Side-chain swaps in an antibody Fv against a Bacteroidota Nudix hydrolase domain-containing protein

The starting design is an antibody Fv modelled across a strand surface and a neighboring helix of its target, a Nudix hydrolase domain-containing protein from Bacteroidota.

Starting design: VH: QVQLVQSGAEVKKPGSSVKVSCKASGGVPSFTPAHWVRQAPGQGLEWIGRINPGNGNTNYNQKFKGRATITADKSTSTAYMELSSLRSEDTAVYYCARSDMLILRTIAYWGQGTLVTVSS VL: QIQLTQSPSSLSASVGDRVTITCSASSSVLAMYWYQQKPGKAPKAWIYYTDKLESGVPSRFSGSGSGTDYTLTISSLQPEDFATYYCQQVNNRRYTFGGGTKVEIK

Target: MKKIIKAGGGLVRNGEGELLLIFRRGKWDLPKGKLDEGETIEACALREVEEETGVKHLALGELISVTWHEYFDKWVGEDVIKETHWFKMDVAGVPALVPQTEEDITAIEWTKKSDLPKRMEQSYITIIDVLEESGWLPMDNLG

Backbone model:
């Protein structure tokens, strides 16, 4: 079994109902990062969103989903599975965004729900799954 | 290897309820969604609903809303489906299933099925 | 809820034939998922995210499509491919299966 590395991330909604997305390595992604020793996964999610995007004063909501993806981790030196716990988060107004360039983030935006299908054309299957699980990415009308 | 083991076959009278259990073993993560799918004799697959064990949220096929109740117990890795007000057309094999860890929208692991027969 | 209509509902074919199964959604979906089921057995995941084969699925199988129209193709039918195939979608956390296509020996 491959080593599992735990991470926390957030689906952040602003006062205008927009979703926080980051652009990294040619793909749209959600802010997330690895759990630090001695940290709760909730604290990790909040910290990583702030560190990667500069957004402060986040209100933590419910756990939305847990996702897994495989990748080669250069620090561990082997293929690992990242287990990411995704939380709903809310923030007032439309905060300014400060990308963390050390993490190869080249763009950050507050994305309208109506623009999400276009953004997901350049994203990962796991992110698409999270957006569908959260209700951010509905592809049809029910009923 | 992932295994889903369901409770045994049941024979029920119209108007009663049935509760089917499904225990997961073999490395299924506790947070992957659990699904219930039925198949009447000679018929196709019919999705009943699912539960997200991470937050307890459920979603149901509209056809079964009000009759089906899906629950999960993470501590025992067991999911349950209860169907009330049974009718003869509810006679079917009921499958529990779990989403794939890497591709969550794929219903990857299936139990052996539980035959529920509703007859007077 | 999104309805999926599979066509044909059944077909008879010979070993070596090219077989195409269609799945039409009542409104646009993001991707299509396919399952193979043999009599007396639980379904097996077969194709995910429209065109990606599950592990162990022979390369003679392929999937394609977008929007409302999706296909599963078997380029050269083999004896072990005689089964019922189901398409599946998910939207707003609600899953739907097609009615199935039974592939039989001619």
């Amino acid at each position: 079994m491959k080593k599992i590395i735990k991470a926390g991330g957030g689906l952040v909604r602003n006062g205008e109902g927009e979703l926080l997305l980051i652009f990294r390595r040619g793909k749209w992604d959600l802010p997330k990062g690895k759990l630090d020793e001695g940290e709760t996964i909730e604290a990790c999610a909040l910290r990583e969103v702030e560190e990667e995007t500069g957004v402060k004063h986040l209100a933590l909501g419910e756990l939305i989903s847990v996702t897994w993806h495989e990748y080669f981790d250069k620090w561990v030196g082997e293929d690992v599975i990242k287990e990411t716990h995704w939380f709903k988060m809310d923030v007032a107004g439309v905060p300014a965004l400060v990308p963390q360039t050390e993490e190869d983030i080249t763009a950050i935006e507050w994305t309208k729900k109506s623009d999400l299908p276009k953004r997901m054309e350049q994203s990962y299957i796991t992110i698409i799954d999270v957006l569908e699980e959260s209700g951010w990415l509905p592809m049809d009308n029910l009923g | 290897q992932v295994q889903l083991v369901q409770s045994g076959a049941e024979v029920k009278k119209p108007g009663s309820s049935v509760k089917v259990s499904c225990k997961a073993s073999g490395g299924v993560p506790s947070f992957t969604p659990a699904h219930w799918v039925r198949q009447a004799p000679g018929q196709g697959l019919e999705w009943i609903g699912r539960i997200n064990p991470g937050n307890g949220n459920t979603n149901y096929n509209q056809k079964f809303k009000g009759r089906a109740t899906i629950t999960a117990d993470k501590s025992t890795s067991t999911a349950y489906m209860e169907l009330s007000s049974l009718r003869s057309e509810d006679t079917a094999v009921y499958y529990c299933a779990r989403s794939d860890m890497l591709i969550l929208r794929t219903i990857a692991y299936w139990g052996q099925g539980t035959l529920v027969t509703v007859s007077s | 809820q999104i309805q999926l209509t599979q066509s044909p509902s059944s077909l008879s074919a010979s070993v070596g034939d090219r077989v195409t199964i269609t799945c039409s959604a009542s409104s646009s979906v993001l991707a299509m998922y396919w399952y193979q089921q043999k009599p007396g057995k639980a379904p097996k995941a077969w194709i995910y995210y429209t065109d990606k084969l599950e592990s162990g699925v022979p390369s003679r199988f392929s999937g394609s499509g977008s929007g409302t129209d999706y296909t599963l193709t078997i380029s050269s039918l083999q004896p072990e491919d005689f089964a019922t195939y189901y398409c599946q979608q998910v939207n707003n956390r609600r899953y739907t299966f097609g009615g199935g296509t039974k592939v039989e020996i001619k």

Numbering is sequential along each chain. Antibody residues are labelled heavy-chain or light-chain, and all others are the target's. On the strands, heavy-chain Pro29, Phe31, Thr32, Met101 and Leu102 gather around target Trp68. On the acidic helix, heavy-chain Arg50 forms a salt bridge with target Glu133, and heavy-chain Arg105 lies against target Asp129 and Glu132.

Every structure and binding effect here is computed, not measured. Each candidate is built on and compared with the reference, the best design so far.

Q: What comes of heavy-chain Asn57→Leu + heavy-chain Leu102→Ile + light-chain Ser27→Tyr?

A: Predicted binding is far weaker. Of these positions, only heavy-chain Leu102 has a substantial contact in the reference, with target Trp68. Branching nearer the backbone may spoil that fit, but the candidate cannot be placed reliably and no swap is isolated.

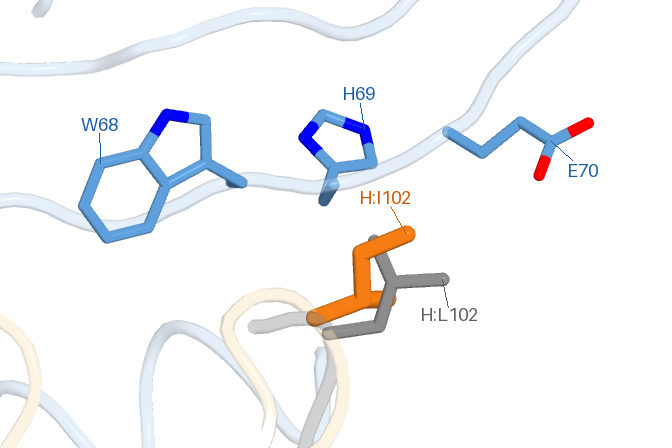
Heavy-chain Leu102→Ile near target Trp68, His69 and Glu70, with the old side chain gray, the new one orange and target residues blue. Each close-up shows one of several predicted models, with close polar atoms joined by dashes; only those that persist from model to model count as bonds in the text.

Q: How does heavy-chain Phe31→Trp + heavy-chain Gly54→Ile + light-chain Arg93→Leu fare?

A: Predicted affinity is higher, and this becomes the reference. Heavy-chain Trp31 keeps the contacts with target Val66, Trp68 and His85, while heavy-chain Ile54 covers target Leu63, Ser65 and Val66, where glycine only grazed Leu63. Light-chain Leu93 gives up a hydrogen bond to the target Glu133 backbone and rests against Glu132 and Glu133. Added nonpolar packing plausibly helps, though the pose also shifts and the credit cannot be divided.

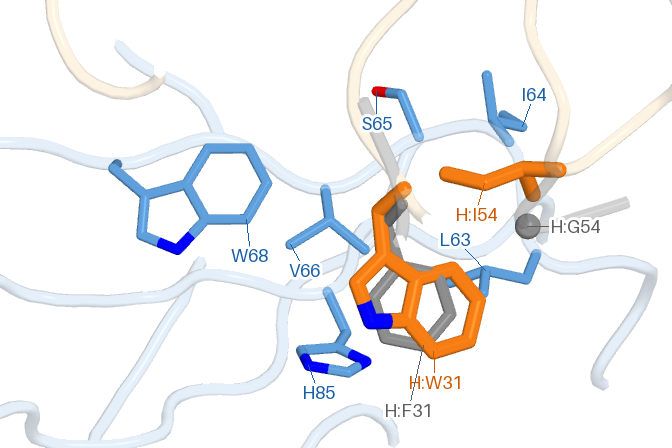
Heavy-chain Phe31→Trp and Gly54→Ile with target Leu63 through Val66, Trp68 and His85.

Q: What does heavy-chain Asn52→Leu do?

A: It is expected to enhance affinity and is carried forward. Leucine stays against target Glu133 but loses asparagine's hydrogen bonds to that residue and the Ile64 backbone. Heavy-chain Asn55 picks up a bond to target Glu133, which may compensate, but some strand packing disappears and the contacts do not clearly explain the gain.

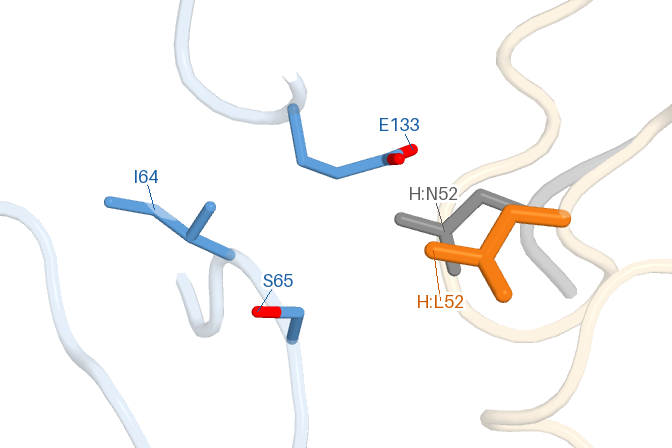
Heavy-chain Asn52→Leu beside target Ile64, Ser65 and Glu133.

Q: And heavy-chain Leu52→Tyr + Asn55→Ser + Asn57→Ser?

A: Predicted affinity is about the same, so the reference stays. The tyrosine reaches target Ser65 and hydrogen-bonds to the Val66 backbone, while the shorter serines lose bonds to Ile64 and Glu133. Gains and losses may cancel.

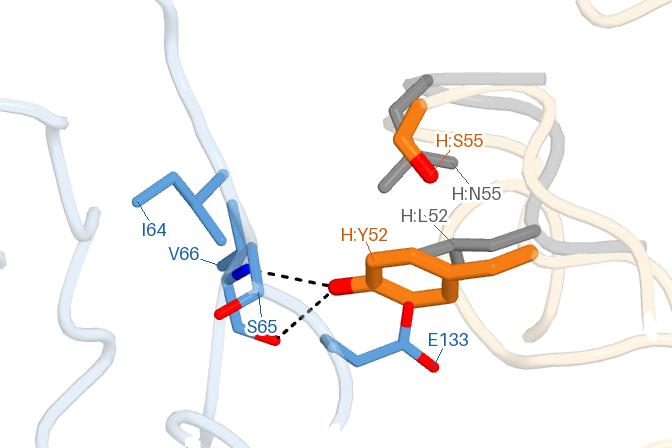
Heavy-chain Leu52→Tyr and Asn55→Ser with target Ile64, Ser65, Val66 and Glu133.

Q: What is the effect of heavy-chain Thr32→Val?

A: It is computed to be roughly neutral and is not kept. Neither of these similarly sized side chains steadily touches the target. The bond from heavy-chain Asn55 to target Glu133 vanishes at no evident cost.

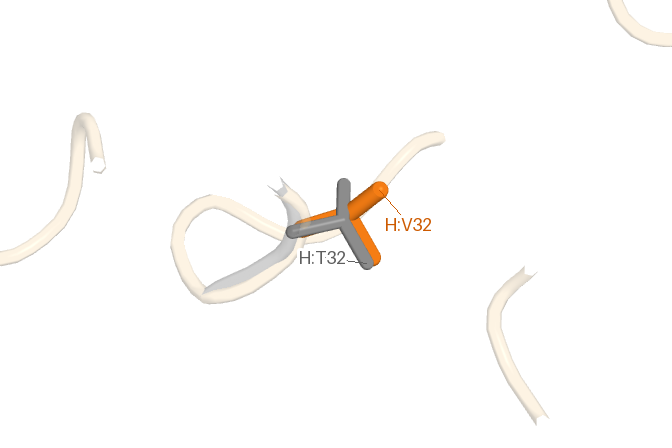
Heavy-chain Thr32→Val, with no target residue close enough to draw.

Q: What happens with heavy-chain Arg50→Ser?

A: Predicted affinity is far lower. Serine is too short and lacks the charge to replace the salt bridge with target Glu133. That loss is the likely cause, although there is no dependable pose to inspect.

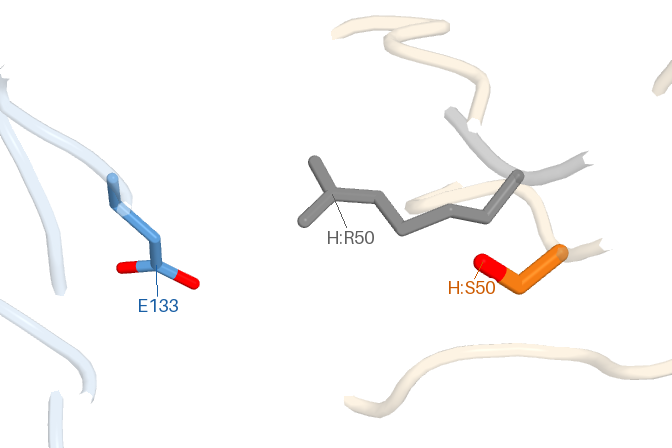
Heavy-chain Arg50→Ser with target Glu133.

Q: How about heavy-chain Leu52→Phe + heavy-chain Arg105→Tyr + light-chain Asn92→Gly?

A: The candidate underperforms badly in silico, and its placement is uncertain. In the reference, heavy-chain Arg105 forms salt bridges with target Asp129 and Glu132, which neutral tyrosine cannot do. The other swaps may also contribute by disturbing contacts with target Glu132, Glu133 and Pro138.

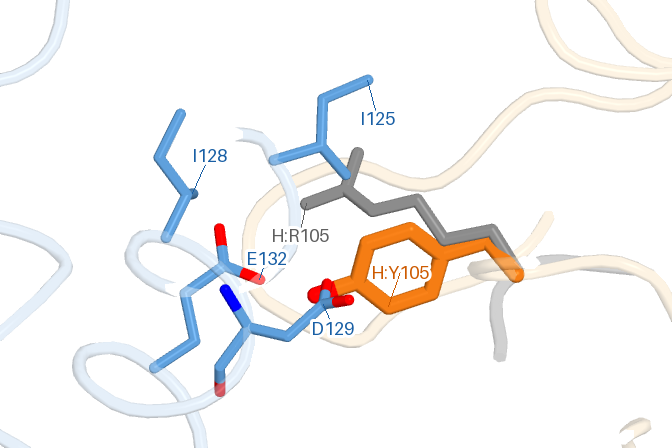
Heavy-chain Arg105→Tyr, overlaid on the reference pose, with target Ile125, Ile128, Asp129 and Glu132.

Q: What follows from heavy-chain Met101→Arg + heavy-chain Leu104→Arg + light-chain Asn92→Tyr?

A: The combination is computed to be strongly unfavorable. Yet heavy-chain Arg101 still meets target Trp68, heavy-chain Arg104 adds hydrogen bonds to target Ser65 and Val66 plus a salt bridge with Glu133, and light-chain Tyr92 reaches target Leu142. These contacts do not explain the result. Burying charged groups may cost more than their new bonds repay.

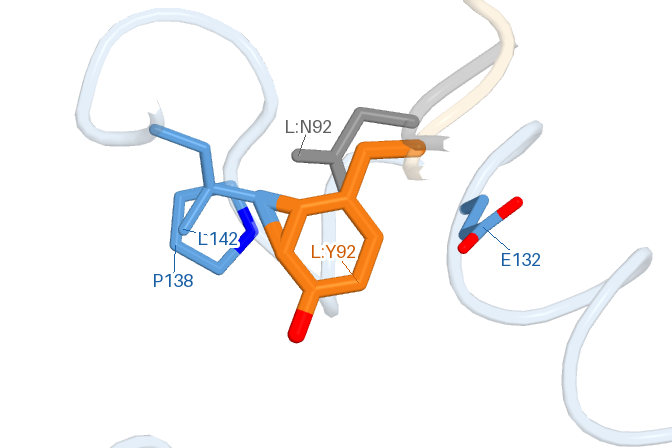
Light-chain Asn92→Tyr near target Glu132, Pro138 and Leu142.

Q: Where does heavy-chain Arg105→Gly lead?

A: It is expected to reduce affinity sharply. Removing the side chain forfeits the salt bridges with target Asp129 and Glu132 and the packing against Ile125. No trustworthy pose emerges, suggesting that this arginine helps anchor the Fv on the helix.

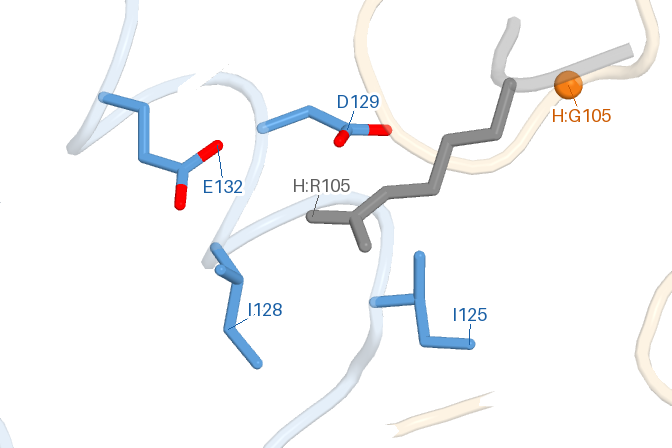
Heavy-chain Arg105→Gly, overlaid on the reference pose, with target Ile125, Ile128, Asp129 and Glu132.

Q: How does heavy-chain Arg50→Lys compare?

A: Predicted binding is much weaker, even though lysine retains the salt bridge with target Glu133. Heavy-chain Asn55 loses its bond to that glutamate, but this also happens in a neutral candidate. Arginine's broad, flat guanidinium group may supply a geometry that lysine's amine cannot.

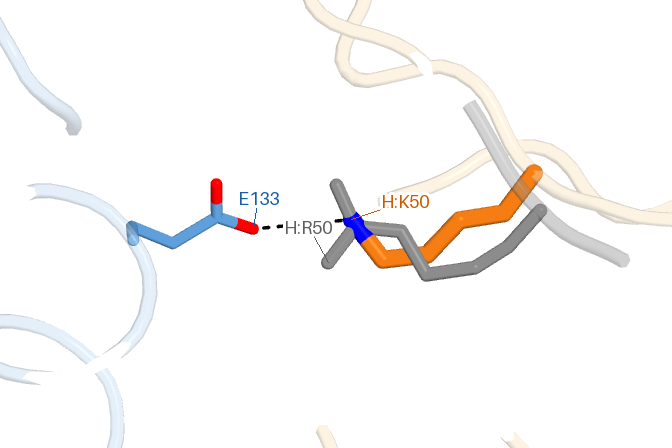
Heavy-chain Arg50→Lys with target Glu133.

Q: What about heavy-chain Leu104→Tyr + light-chain Leu30→Tyr + light-chain Tyr33→Arg?

A: Predicted affinity is much lower, with no reliable placement. In the reference, heavy-chain Leu104 only brushes target Thr67 and Asp129, light-chain Leu30 sits against target Ile128, and light-chain Tyr33 makes no lasting contact. Bulkier rings might crowd the interface, or the new charge might unsettle the loops.

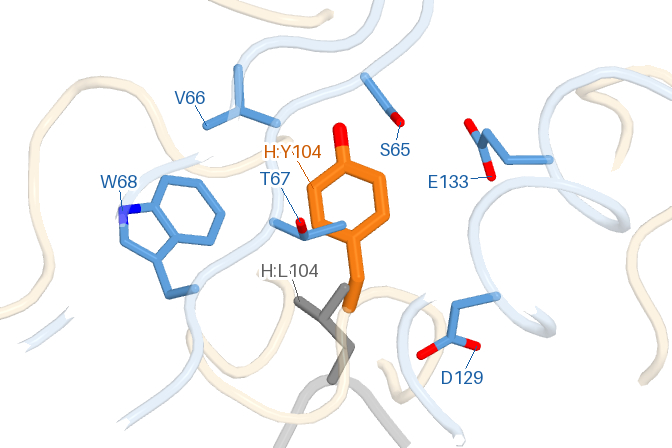
Heavy-chain Leu104→Tyr with target Ser65 through Trp68, Asp129 and Glu133.

Q: What results from heavy-chain Pro29→Ser + heavy-chain Thr32→Val + light-chain Asn92→Tyr?

A: Predicted binding is essentially unchanged, and the reference stands. Both new heavy-chain residues touch target Trp68. The tyrosine keeps the backbone hydrogen bond to target Glu132 and spreads over Leu137, Pro138 and Met139. Lost contacts at heavy-chain Ile54 and Asn55 may offset this.

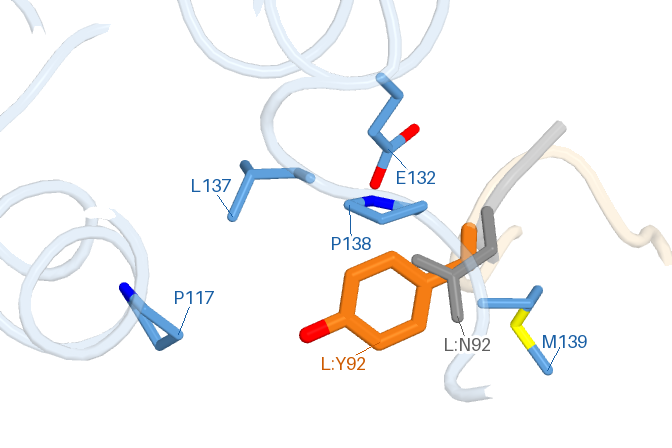
Light-chain Asn92→Tyr with target Pro117, Glu132, Leu137, Pro138 and Met139.

Q: And heavy-chain Pro29→Ser + Thr32→Ala + Leu52→Asn?

A: This candidate outperforms the reference in silico and replaces it. The restored asparagine takes over hydrogen bonds to target Ile64 and Glu133 from heavy-chain Asn55, and heavy-chain Trp31 and Ile54 gain strand contacts. The serine and alanine hardly touch the target. Since leucine was favored over asparagine earlier, the preference may depend on the surrounding loops.

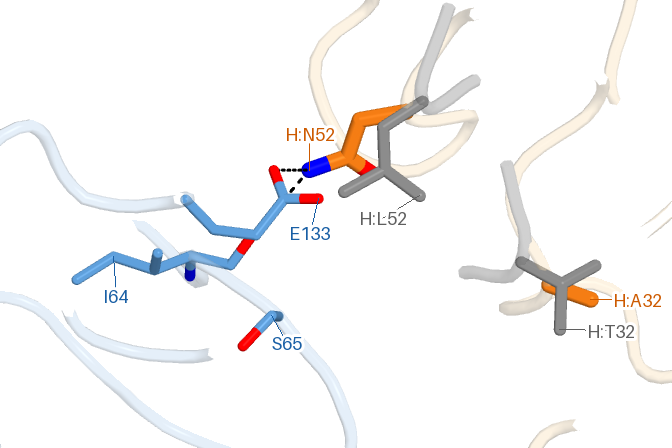
Heavy-chain Leu52→Asn and Thr32→Ala with target Ile64, Ser65 and Glu133.

Q: What does heavy-chain Ile54→Gly do?

A: Predicted binding is weaker. Glycine leaves target Ser65 and Val66 and scarcely reaches Leu63. This isolated swap supports the idea that isoleucine's nonpolar bulk contributed to the earlier gain.

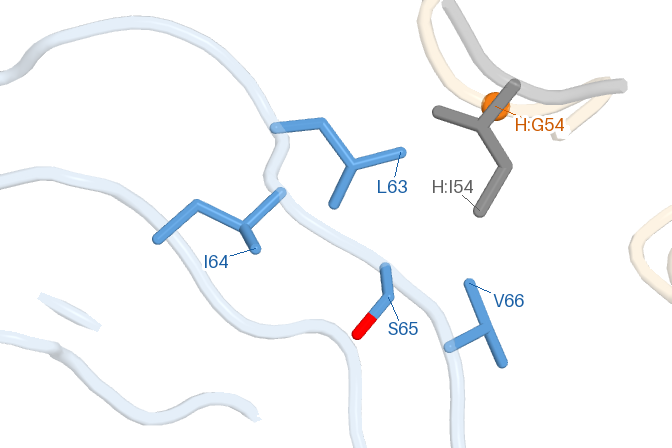
Heavy-chain Ile54→Gly beside target Leu63, Ile64, Ser65 and Val66.

Q: How does heavy-chain Arg105→Ser fare?

A: It is computed to be unfavorable. Serine hydrogen-bonds to target Glu132 but loses the salt bridges with Asp129 and Glu132. Neighboring loop residues gain contacts with target Thr67, Trp68 and Ile125, apparently too little to replace the charge pairing.

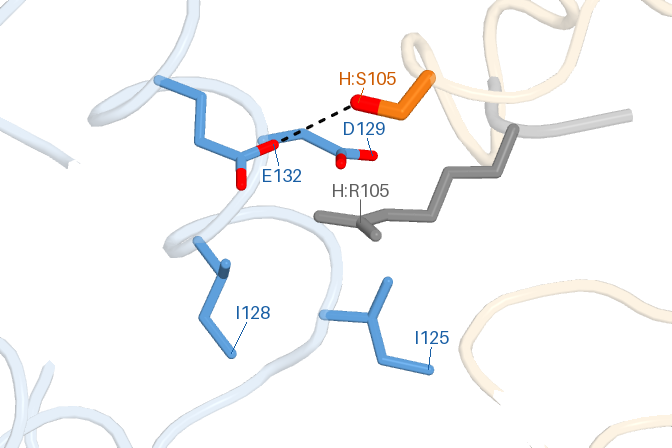
Heavy-chain Arg105→Ser with target Ile125, Ile128, Asp129 and Glu132.

Q: What does heavy-chain Arg50→Lys do in this reference?

A: Predicted affinity is again lower. The salt bridge with target Glu133 survives, but heavy-chain Asn52 loses its bond to target Ile64, and light-chain Asn92 its bond to target Glu132. Charge alone seems insufficient here.

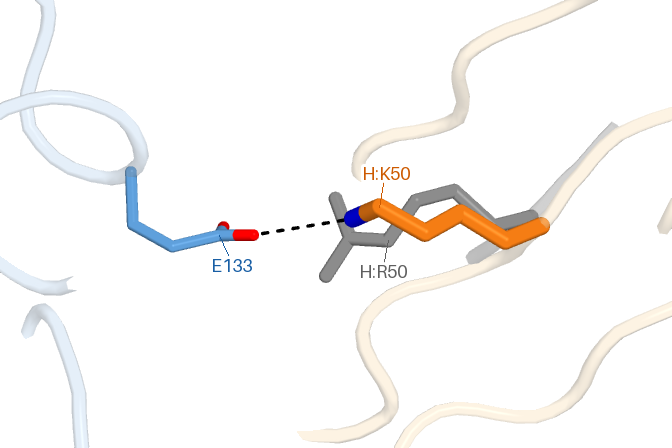
Heavy-chain Arg50→Lys beside target Glu133.

Q: What comes of heavy-chain Ser30→Thr?

A: It performs about equally in silico and is not adopted. Neither residue holds a contact with the target, so the extra methyl group probably has little to act on.

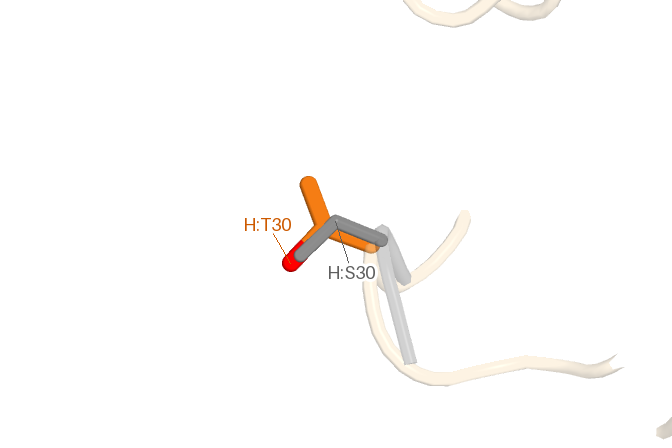
Heavy-chain Ser30→Thr, with no target residue near enough to show.

The best design overall carries heavy-chain Pro29→Ser + Phe31→Trp + Thr32→Ala + Gly54→Ile and light-chain Arg93→Leu. Its predicted binding is far stronger than the starting design's, and its interface is modelled with confidence.

Final design: VH: QVQLVQSGAEVKKPGSSVKVSCKASGGVSSWAPAHWVRQAPGQGLEWIGRINPINGNTNYNQKFKGRATITADKSTSTAYMELSSLRSEDTAVYYCARSDMLILRTIAYWGQGTLVTVSS VL: QIQLTQSPSSLSASVGDRVTITCSASSSVLAMYWYQQKPGKAPKAWIYYTDKLESGVPSRFSGSGSGTDYTLTISSLQPEDFATYYCQQVNNLRYTFGGGTKVEIK

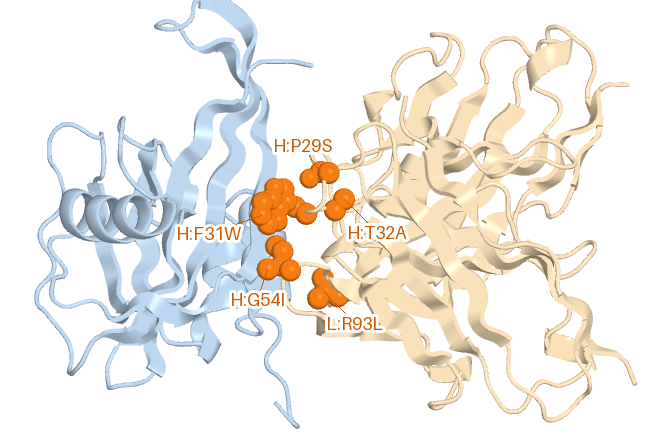
The whole final complex, target pale blue and binder pale orange, with side chains that differ from the start as orange spheres.

On this target, the predictions favor arginine at heavy-chain 50 and 105, facing the helix's Glu133, Asp129 and Glu132. They also favor nonpolar cover for the strands: heavy-chain Ile54 over target Leu63, Ser65 and Val66, an aromatic ring at heavy-chain 31 against target Val66 and His85, and heavy-chain Met101 and Leu102 on target Trp68. Light-chain Leu30, Tyr49 and Leu93 add packing along the helix. Among these packing residues, only heavy-chain Ile54 is tested alone.

Heavy-chain 52 accepts asparagine or leucine depending on context, and heavy-chain 30 and 32 tolerate conservative swaps. The predictions argue against replacing either arginine, even with lysine at heavy-chain 50, and against stripping the side chain from heavy-chain 54. Charged or aromatic residues at heavy-chain 104 also warrant caution, though that evidence comes only from combined swaps.